Student: The target is a laccase domain-containing protein from Actinomycetota, and the chain shown may be one domain of it. The binder is a nanobody, and both chains are numbered straight along the sequence shown.
Target sequence: MGLSYPLGLARVVFTERSDGDFRGDQGLGVVDGLTPGMTWHTAHQVHGVGVASVDDLQGSGRAGEADALITTSAQRAVAVRTADCAPVALATPEGVVAVVHAGWQGLLAGVVAAAVDRLRLLGGTTVSAALGPCIHAGCYEFSPHDLDRVAARFGDSVRGTTTEGEPALDVPAAVRSALDAAGVTLVLDVDRCTACDVLEGRPRWFSHRARGDTGRMATVVWRP
Starting nanobody: QVQLVESGGGLVQAGGSLRLSCAASGRTFNIVSMGWFRQAPGKEREFVAAIKWSGGSTYYADSVKGRFTISRDNAKNTVYLQMNSLKPEDTAVYYCAAADFNFRSSGTLRVELYWGQGTQVTVSS

The predicted pose of the binder on its target:
Amino acid sequence: MGLSYPLGLARVVFTERSDGDFRGDQGLGVVDGLTPGMTWHTAHQVHGVGVASVDDLQGSGRAGEADALITTSAQRAVAVRTADCAPVALATPEGVVAVVHAGWQGLLAGVVAAAVDRLRLLGGTTVSAALGPCIHAGCYEFSPHDLDRVAARFGDSVRGTTTEGEPALDVPAAVRSALDAAGVTLVLDVDRCTACDVLEGRPRWFSHRARGDTGRMATVVWRP
Amino acid sequence: QVQLVESGGGLVQAGGSLRLSCAASGRTFNIVSMGWFRQAPGKEREFVAAIKWSGGSTYYADSVKGRFTISRDNAKNTVYLQMNSLKPEDTAVYYCAAADFNFRSSGTLRVELYWGQGTQVTVSS
């Protein structure tokens, strides 16, 4: 059972494998139990930079094609689904909240900046972030060519090494670099690798890279 | 689509003032907010100020609060940035931005950003 964490005026939940599979709409009951009486919203994620607003949507459901969701309204939960890609929750004292699906392609294309720019134009000046579970460098062998592209954008801090000594992408470092460039304070980092973290000898998270999992965690953000 | 044209940039002495304007044209009825960002050479673009289309609430970055004032003229679809007490560190290209709630054919309500071409502000010491 995932716990909610404060993020300014918002709440954030990072589900675990044991909380169920949120890949499709079948996870709605678990989200509903965590966000009772709220509408909840997801997106068809394409690893791009599209940002959707859910403020004018009726009822719960999928908000269409996007890799970030924003709401300015209370009692609306926004969620992204991941199995290795970084989920980033964003909140402001003004009550604007967002959630971002940040894989390496979306990060390189600027999905974090895209979400933060929009959040600021919608009235959020001071932005705080929470980073959920994602794949870490020790488990994320990465082509040297693509690693060079990410490092060109975010600096050499994204260069890591797997536990076997291979070139790796440090996804948390790329997220931190993107947030720092956008002037966003990271106030909560779950700091768990989706590929290798275990609980009582069993995988704690879904991981596409480690196990080919088709299941997904959800990161859910709302303002009460 | 929305088109944004900035004007009012230039060279000014430290302590001086400038007023930037940004006129929006095209399909402006879905705009929900407009604002200003700036980018100094070798730095990331940073937020400066925003004004909501409905209600007129204003928001400022800490670095400009008390010195800059954003306002708008609804009849002209224009936003203004009054910049007072200018400092050399305010030197940058200033970009107008508009946030648009664009309804896609798939039912998605996208938050689209439109950007102007930018106007140079240079503050000499």
What does the site look like, and how does this nanobody sit on it?

Tutor: The heart of the site is a target helix carrying D117, R118, R120, L121 and L122. Beside it runs a strand, V51 to S53, and around them lie loops that include D56, A63, G64, E65, E94 and G123. So there is a greasy patch centered on L121, charged residues around it, and a strand edge with backbone groups free to pair.

The nanobody uses all of this. In CDR3, L109 and V111 pair backbone to backbone with the target's S53 and V51, while A99 and L113 lie against L121. S33 in CDR1 hydrogen-bonds to the backbone of L121, A50 in CDR2 rests on the same leucine, and framework R45 forms a salt bridge with D117. Keep in mind that every structure and every verdict on binding here comes from computation, and nothing has been measured.

Student: Let's start with R110G, in CDR3. The binder's R110 lies against the target's G50, and its side chain hydrogen-bonds to the backbone of E65. Is the R110G variant predicted to bind the target worse?

Tutor: Yes, far worse, so the starting design remains the template. The model finds no dependable placement for the variant, so there are no new contacts to read. A likely reason is that glycine has no side chain to offer and makes the loop more flexible.

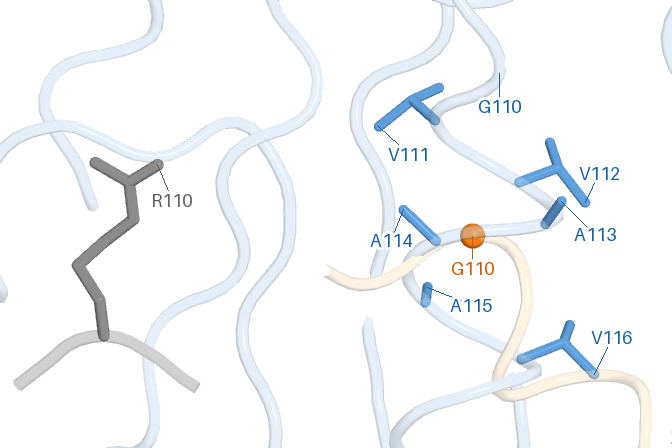
R110G in orange over the old side chain in gray, laid onto the earlier design's pose, with target residues G110 to V116 in blue. Here and below, any dashes link polar atoms that lie close in one sampled model; some don't hold up in repeat predictions, and the text doesn't count them.

Student: Next is A99V, also in CDR3, where A99 sits against the target's L121. Would it be possible for you to tell me how predicted binding shifts, if at all, with this variant?

Tutor: It shifts upward, and A99V joins the template. V99 still meets L121 and now reaches R118 as well. Nearby, the binder's V111 gains contact with A52, while L113 gives up its contact with L121. Valine is larger and greasier than alanine, so it probably covers more of this patch.

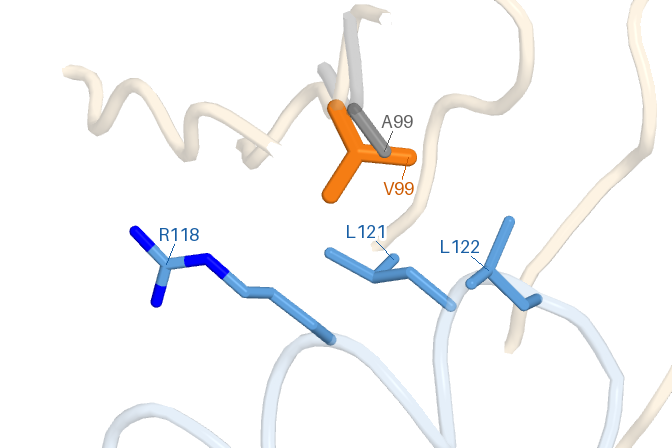
A99V, with target residues R118, L121 and L122.

Student: Now two swaps together, R110H + L113Q, both in CDR3. R110 hydrogen-bonds to the backbone of E65, and L113 rests against D117 and R118. Does R110H + L113Q leave predicted binding unchanged?

Tutor: No, predicted binding goes down, and by a large margin. The template stays as it was. The variant has no trustworthy pose, so neither new side chain can be given contacts. Glutamine is more polar than leucine and may suit L113's place less well, but the swaps came together and this trial can't say which one does the harm.

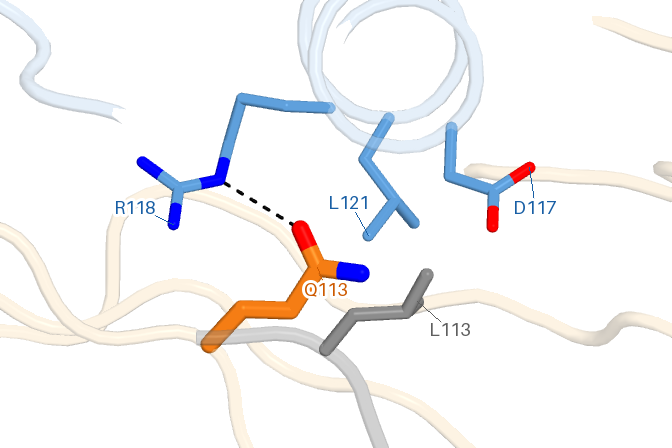
L113Q, with target residues D117, R118 and L121.

Student: Another pair is A50Y in CDR2 + A97G at the start of CDR3. Both alanines touch the target's L121. If the A50Y + A97G variant were made, would it be expected to lose grip on the target?

Tutor: Yes, its grip is predicted to loosen severely, and the template is kept. Again the model can't settle on a pose. One swap adds a large aromatic ring and the other removes a small side chain, both next to L121. Either could upset a close fit, and the trial doesn't separate them.

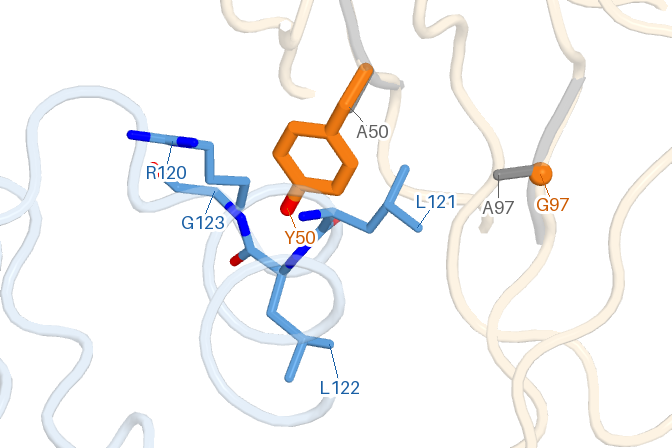
A50Y and A97G laid onto the earlier design's pose, with target residues R120, L121, L122 and G123.

Student: Then let's take position 97 alone, with A97I. A97 lies against L121. Is the A97I variant predicted to bind the target worse?

Tutor: Yes, far worse, and the template doesn't change. The predicted complex has no reliable arrangement, so I can't list contacts for I97. Isoleucine is just as greasy as leucine's surroundings would like, so size is the likelier problem: there may be little room between this position and L121.

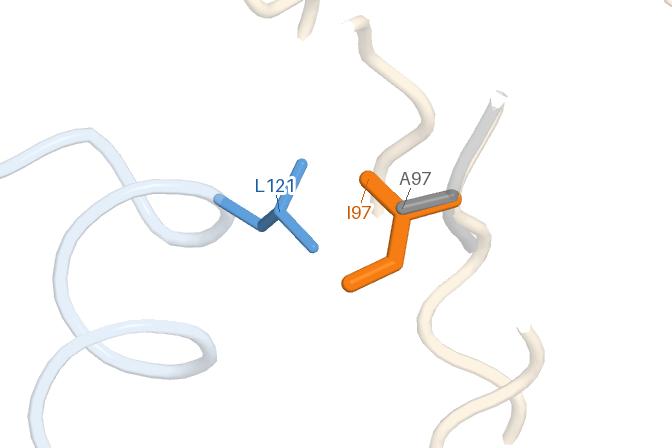
A97I laid onto the earlier design's pose, with target residue L121.

Student: F29D is in CDR1, and F29 has no steady contact with the target. Would it be possible for you to tell me how predicted binding shifts, if at all, with F29D?

Tutor: It shifts upward, so F29D is carried forward. D29 has no steady contact with the target either, and the contacts don't explain the gain. It is best to leave it there and not invent a reason.

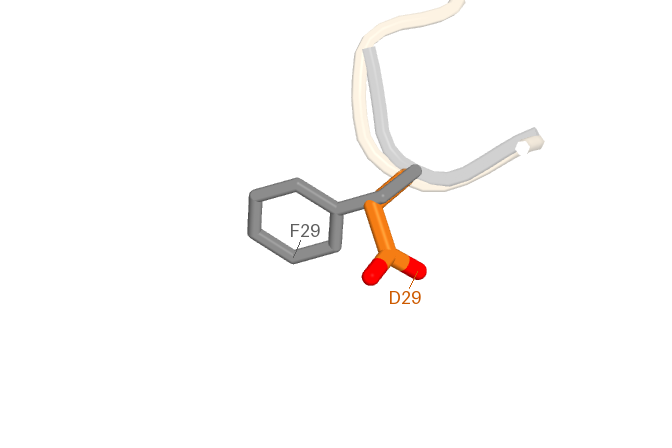
F29D, with no target residue close enough to be drawn.

Student: Next come L109T + R110L, neighbors in CDR3. L109 pairs backbone to backbone with S53 and its side chain lies against D56. In the current template, R110 hydrogen-bonds to the backbone of E65 and also forms a salt bridge with it. Does L109T + R110L leave predicted binding unchanged?

Tutor: No, predicted binding goes up, and both swaps enter the template. T109 keeps the backbone pairing with S53 and now rests against S53 itself. L110 has only slight contact with V51, A52 and E65. Elsewhere, T108 loses its hydrogen bond to the backbone of E65, and W115 leaves D117. The design improves even though a salt bridge is gone, perhaps because threonine, smaller and more polar than leucine, suits the spot beside S53. The two swaps arrived together, though, so the credit stays shared for now.

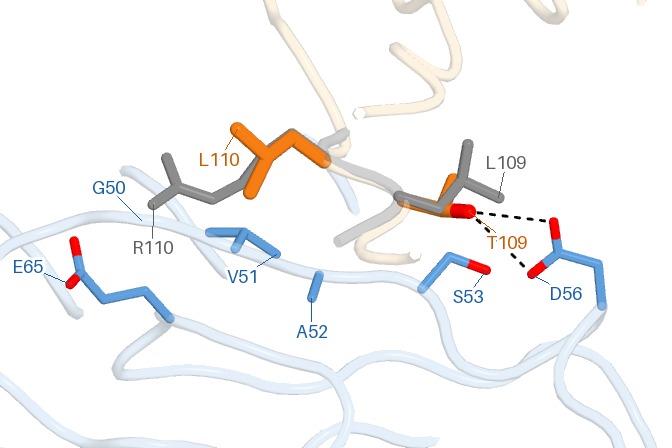
L109T and R110L, with target residues G50, V51, A52, S53, D56 and E65.

Student: Back to position 97 with A97M. A97 still sits against L121. If the A97M variant were made, would it be expected to lose grip on the target?

Tutor: Yes, its grip is predicted to loosen, though less drastically than with isoleucine. The template stands. M97 makes only light contact with L121, and V99 loses its contact with R118. Methionine is long and flexible, but it is still much bulkier than alanine, which again points to limited space.

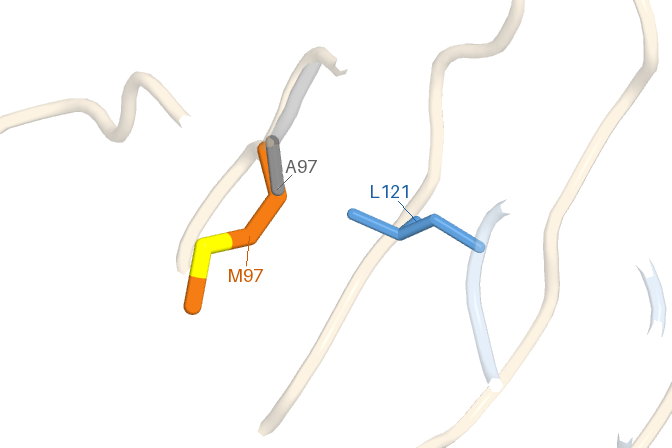
A97M, with target residue L121.

Student: K52R is in CDR2. In the current template, K52 makes only glancing contact with L122. Is the K52R variant predicted to bind the target worse?

Tutor: No, about equally, so the swap isn't carried forward. R52 does hydrogen-bond to the backbone of L122 and lies against that residue, yet the prediction barely moves. Both side chains are long and positively charged, which may be why either one serves.

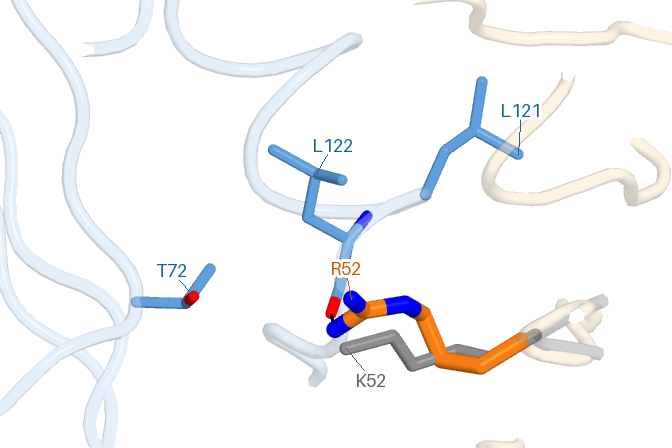
K52R, with target residues T72, L121 and L122.

Student: Valine is now at position 99, touching R118 and L121. The next swap is V99W. Would it be possible for you to tell me how predicted binding shifts, if at all?

Tutor: It shifts downward, and a long way. V99 stays in the template. The model gives no firm pose for the tryptophan variant. Valine did better than alanine here, so some greasy bulk helps, but tryptophan's large ring system is probably more than the space allows.

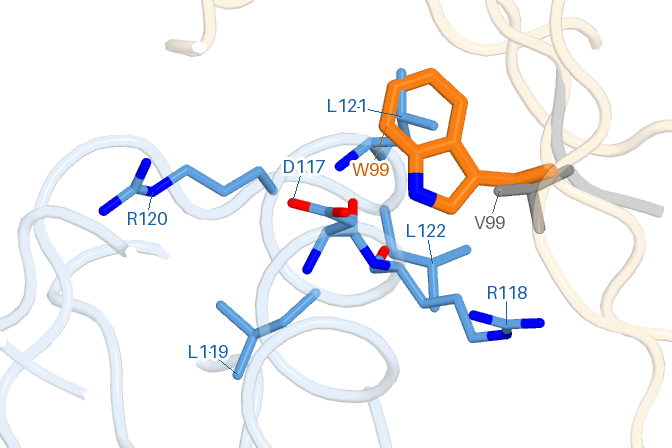
V99W laid onto the earlier design's pose, with target residues D117 to L122.

Student: What about L110V? L110 touches V51, A52 and E65 only lightly. Does L110V leave predicted binding unchanged?

Tutor: Yes, essentially unchanged, and the template keeps its leucine. V110 has just a slight contact with V51. The two side chains are alike in character, and neither appears to be doing much at the interface.

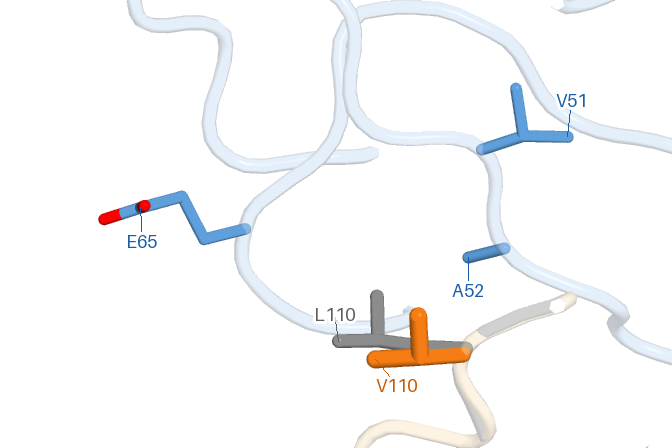
L110V, with target residues V51, A52 and E65.

Student: The next pair is S33T in CDR1 + T108V in CDR3. S33 hydrogen-bonds to the backbone of L121 and rests against it. T108 hydrogen-bonds to the backbone of A63 and lies against A63 and G64. If the S33T + T108V variant were made, would it be expected to lose grip on the target?

Tutor: Yes, its grip is predicted to loosen, and neither swap is kept. T33 holds on to everything S33 had. V108 still lies against A63 and G64, but the hydrogen bond is gone, because valine's side chain can't form one. That loss is the natural suspect, though no trial tests T108V by itself.

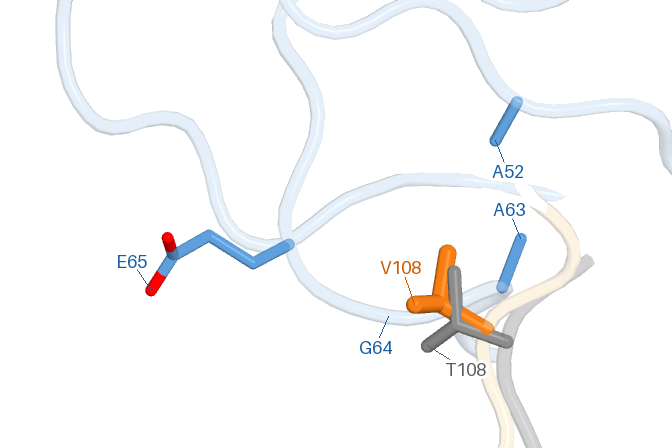
T108V, with target residues A52, A63, G64 and E65.

Student: L110R puts the original arginine back, while T109 stays. L110 has only those light contacts with V51, A52 and E65. Is the L110R variant predicted to bind the target worse?

Tutor: No, about equally, so the template is unchanged. R110 regains a hydrogen bond to the backbone of E65, with no visible benefit. This also sheds light on the earlier pair. With R110 restored, L109T alone does about as well as the two swaps together, so T109 is the likelier source of that gain.

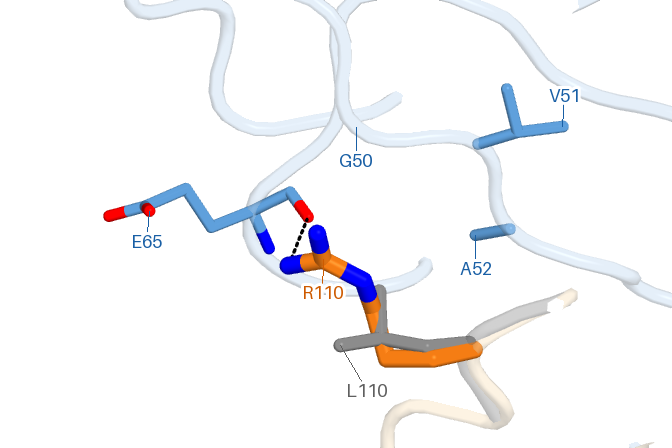
L110R, with target residues G50, V51, A52 and E65.

Student: G35M sits at the end of CDR1, where G35 only grazes L121. Would it be possible for you to tell me how predicted binding shifts, if at all, with G35M?

Tutor: It shifts sharply downward, and G35 remains in the template. No pose can be relied on for the variant. Glycine is the smallest residue and methionine is long, so a clash with the surroundings is a reasonable guess.

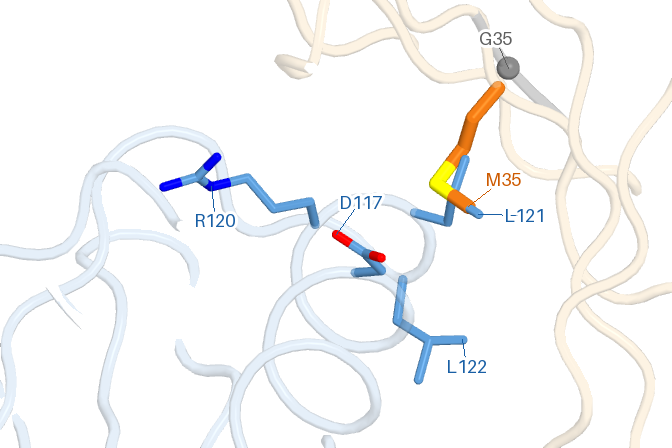
G35M laid onto the earlier design's pose, with target residues D117, R120, L121 and L122.

Student: V111Q changes the middle of the CDR3 strand. V111 pairs backbone to backbone with V51, makes another backbone hydrogen bond to R118, and its side chain lies against V51, A52, S53 and R118. Does V111Q leave predicted binding unchanged?

Tutor: No, predicted binding goes down by a large margin, and V111 stays. Q111 hydrogen-bonds to S53, rests against it and keeps the backbone bond to R118, but the pairing with V51 disappears. The damage spreads: T109 loses its pairing with S53, T108 its hydrogen bond to A63, and F101 its contact with L122. L110 does gain contact with A52. A polar side chain probably fits poorly where valine had greasy contact.

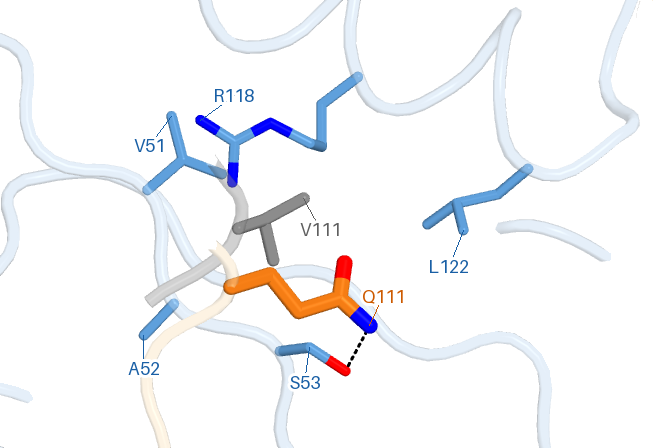
V111Q, with target residues V51, A52, S53, R118 and L122.

Student: A97P is one more swap at position 97, where A97 rests against L121. If the A97P variant were made, would it be expected to lose grip on the target?

Tutor: Yes, its grip is predicted to loosen, so A97 is kept. P97 still lies against L121, but V99 loses R118 and L113 loses D117. Proline is bulkier than alanine and stiffens the backbone, which may disturb its neighbors in the loop.

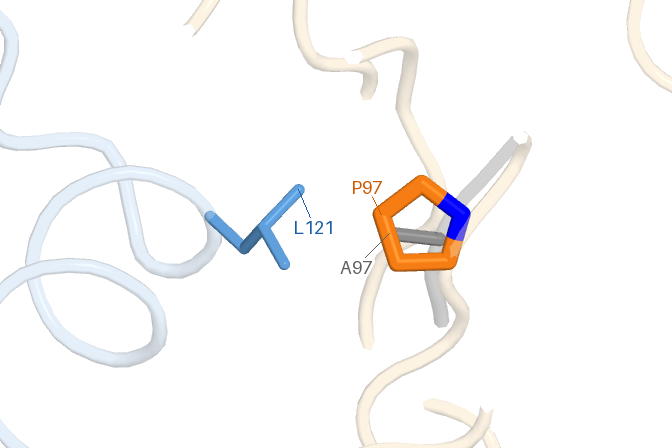
A97P, with target residue L121.

Student: And L110Q? L110 has the same light contacts with V51, A52 and E65 as before. Is the L110Q variant predicted to bind the target worse?

Tutor: No, about equally, and the template stays put. Q110 hydrogen-bonds to the backbone of E65, as arginine did, and again the prediction hardly responds. That bond seems to be worth little here.

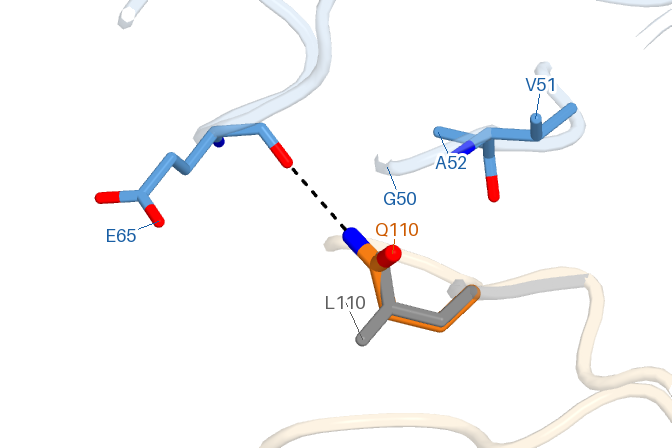
L110Q, with target residues G50, V51, A52 and E65.

Student: Which design comes out on top, then?

Tutor: The template as it now stands, which is the start plus F29D, A99V, L109T and R110L. It is predicted to bind far better than the starting nanobody, and its modelled interface is a confident one.
Final nanobody: QVQLVESGGGLVQAGGSLRLSCAASGRTDNIVSMGWFRQAPGKEREFVAAIKWSGGSTYYADSVKGRFTISRDNAKNTVYLQMNSLKPEDTAVYYCAAVDFNFRSSGTTLVELYWGQGTQVTVSS

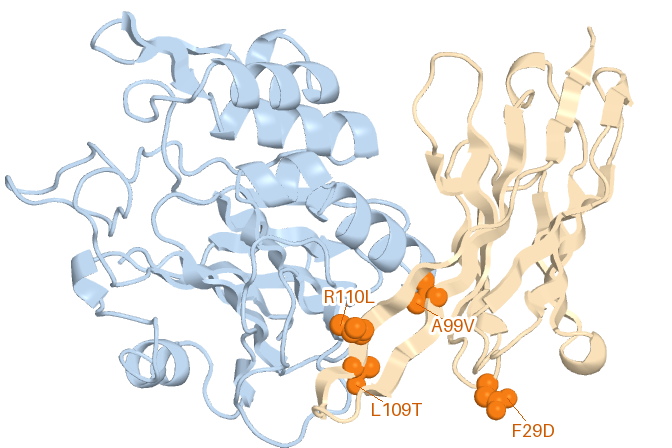
The whole final complex, target in pale blue and binder in pale orange, with the side chains that differ from the start as orange spheres.

Student: What should I take away about what this target wants from a binder?

Tutor: The predictions favor a close, greasy fit over L121. Position 97 wants alanine, since isoleucine, methionine and proline all do worse. Position 99 wants a middling greasy side chain: valine beats alanine, and tryptophan is far too much. Position 35 appears to need glycine, judging by methionine's failure.

Along the target's strand, they favor a CDR3 that pairs backbone to backbone with V51 and S53. V111 is central to that, and glutamine there is heavily penalized. T109 looks helpful beside S53. T108 probably earns its place through its hydrogen bond to A63, though it was only changed along with S33.

Other positions are forgiving. Position 110 accepts leucine, valine, arginine or glutamine about equally, but not glycine, and histidine was only tried alongside L113Q. Position 52 takes lysine or arginine. D29 helps for reasons the contacts don't show.

Some questions stay open. A50 and L113 were changed only in failing pairs, so keeping a small residue at 50 and a greasy one at 113 is cautious advice, not a proven need. R45, which forms the salt bridge with D117, and F37, F47, Y59 and F101 all touch the target in the final model but were never varied. The safest reading is to leave them alone, avoid bulk near L121, avoid polar side chains at 111, and remember that a new hydrogen bond doesn't guarantee better predicted binding.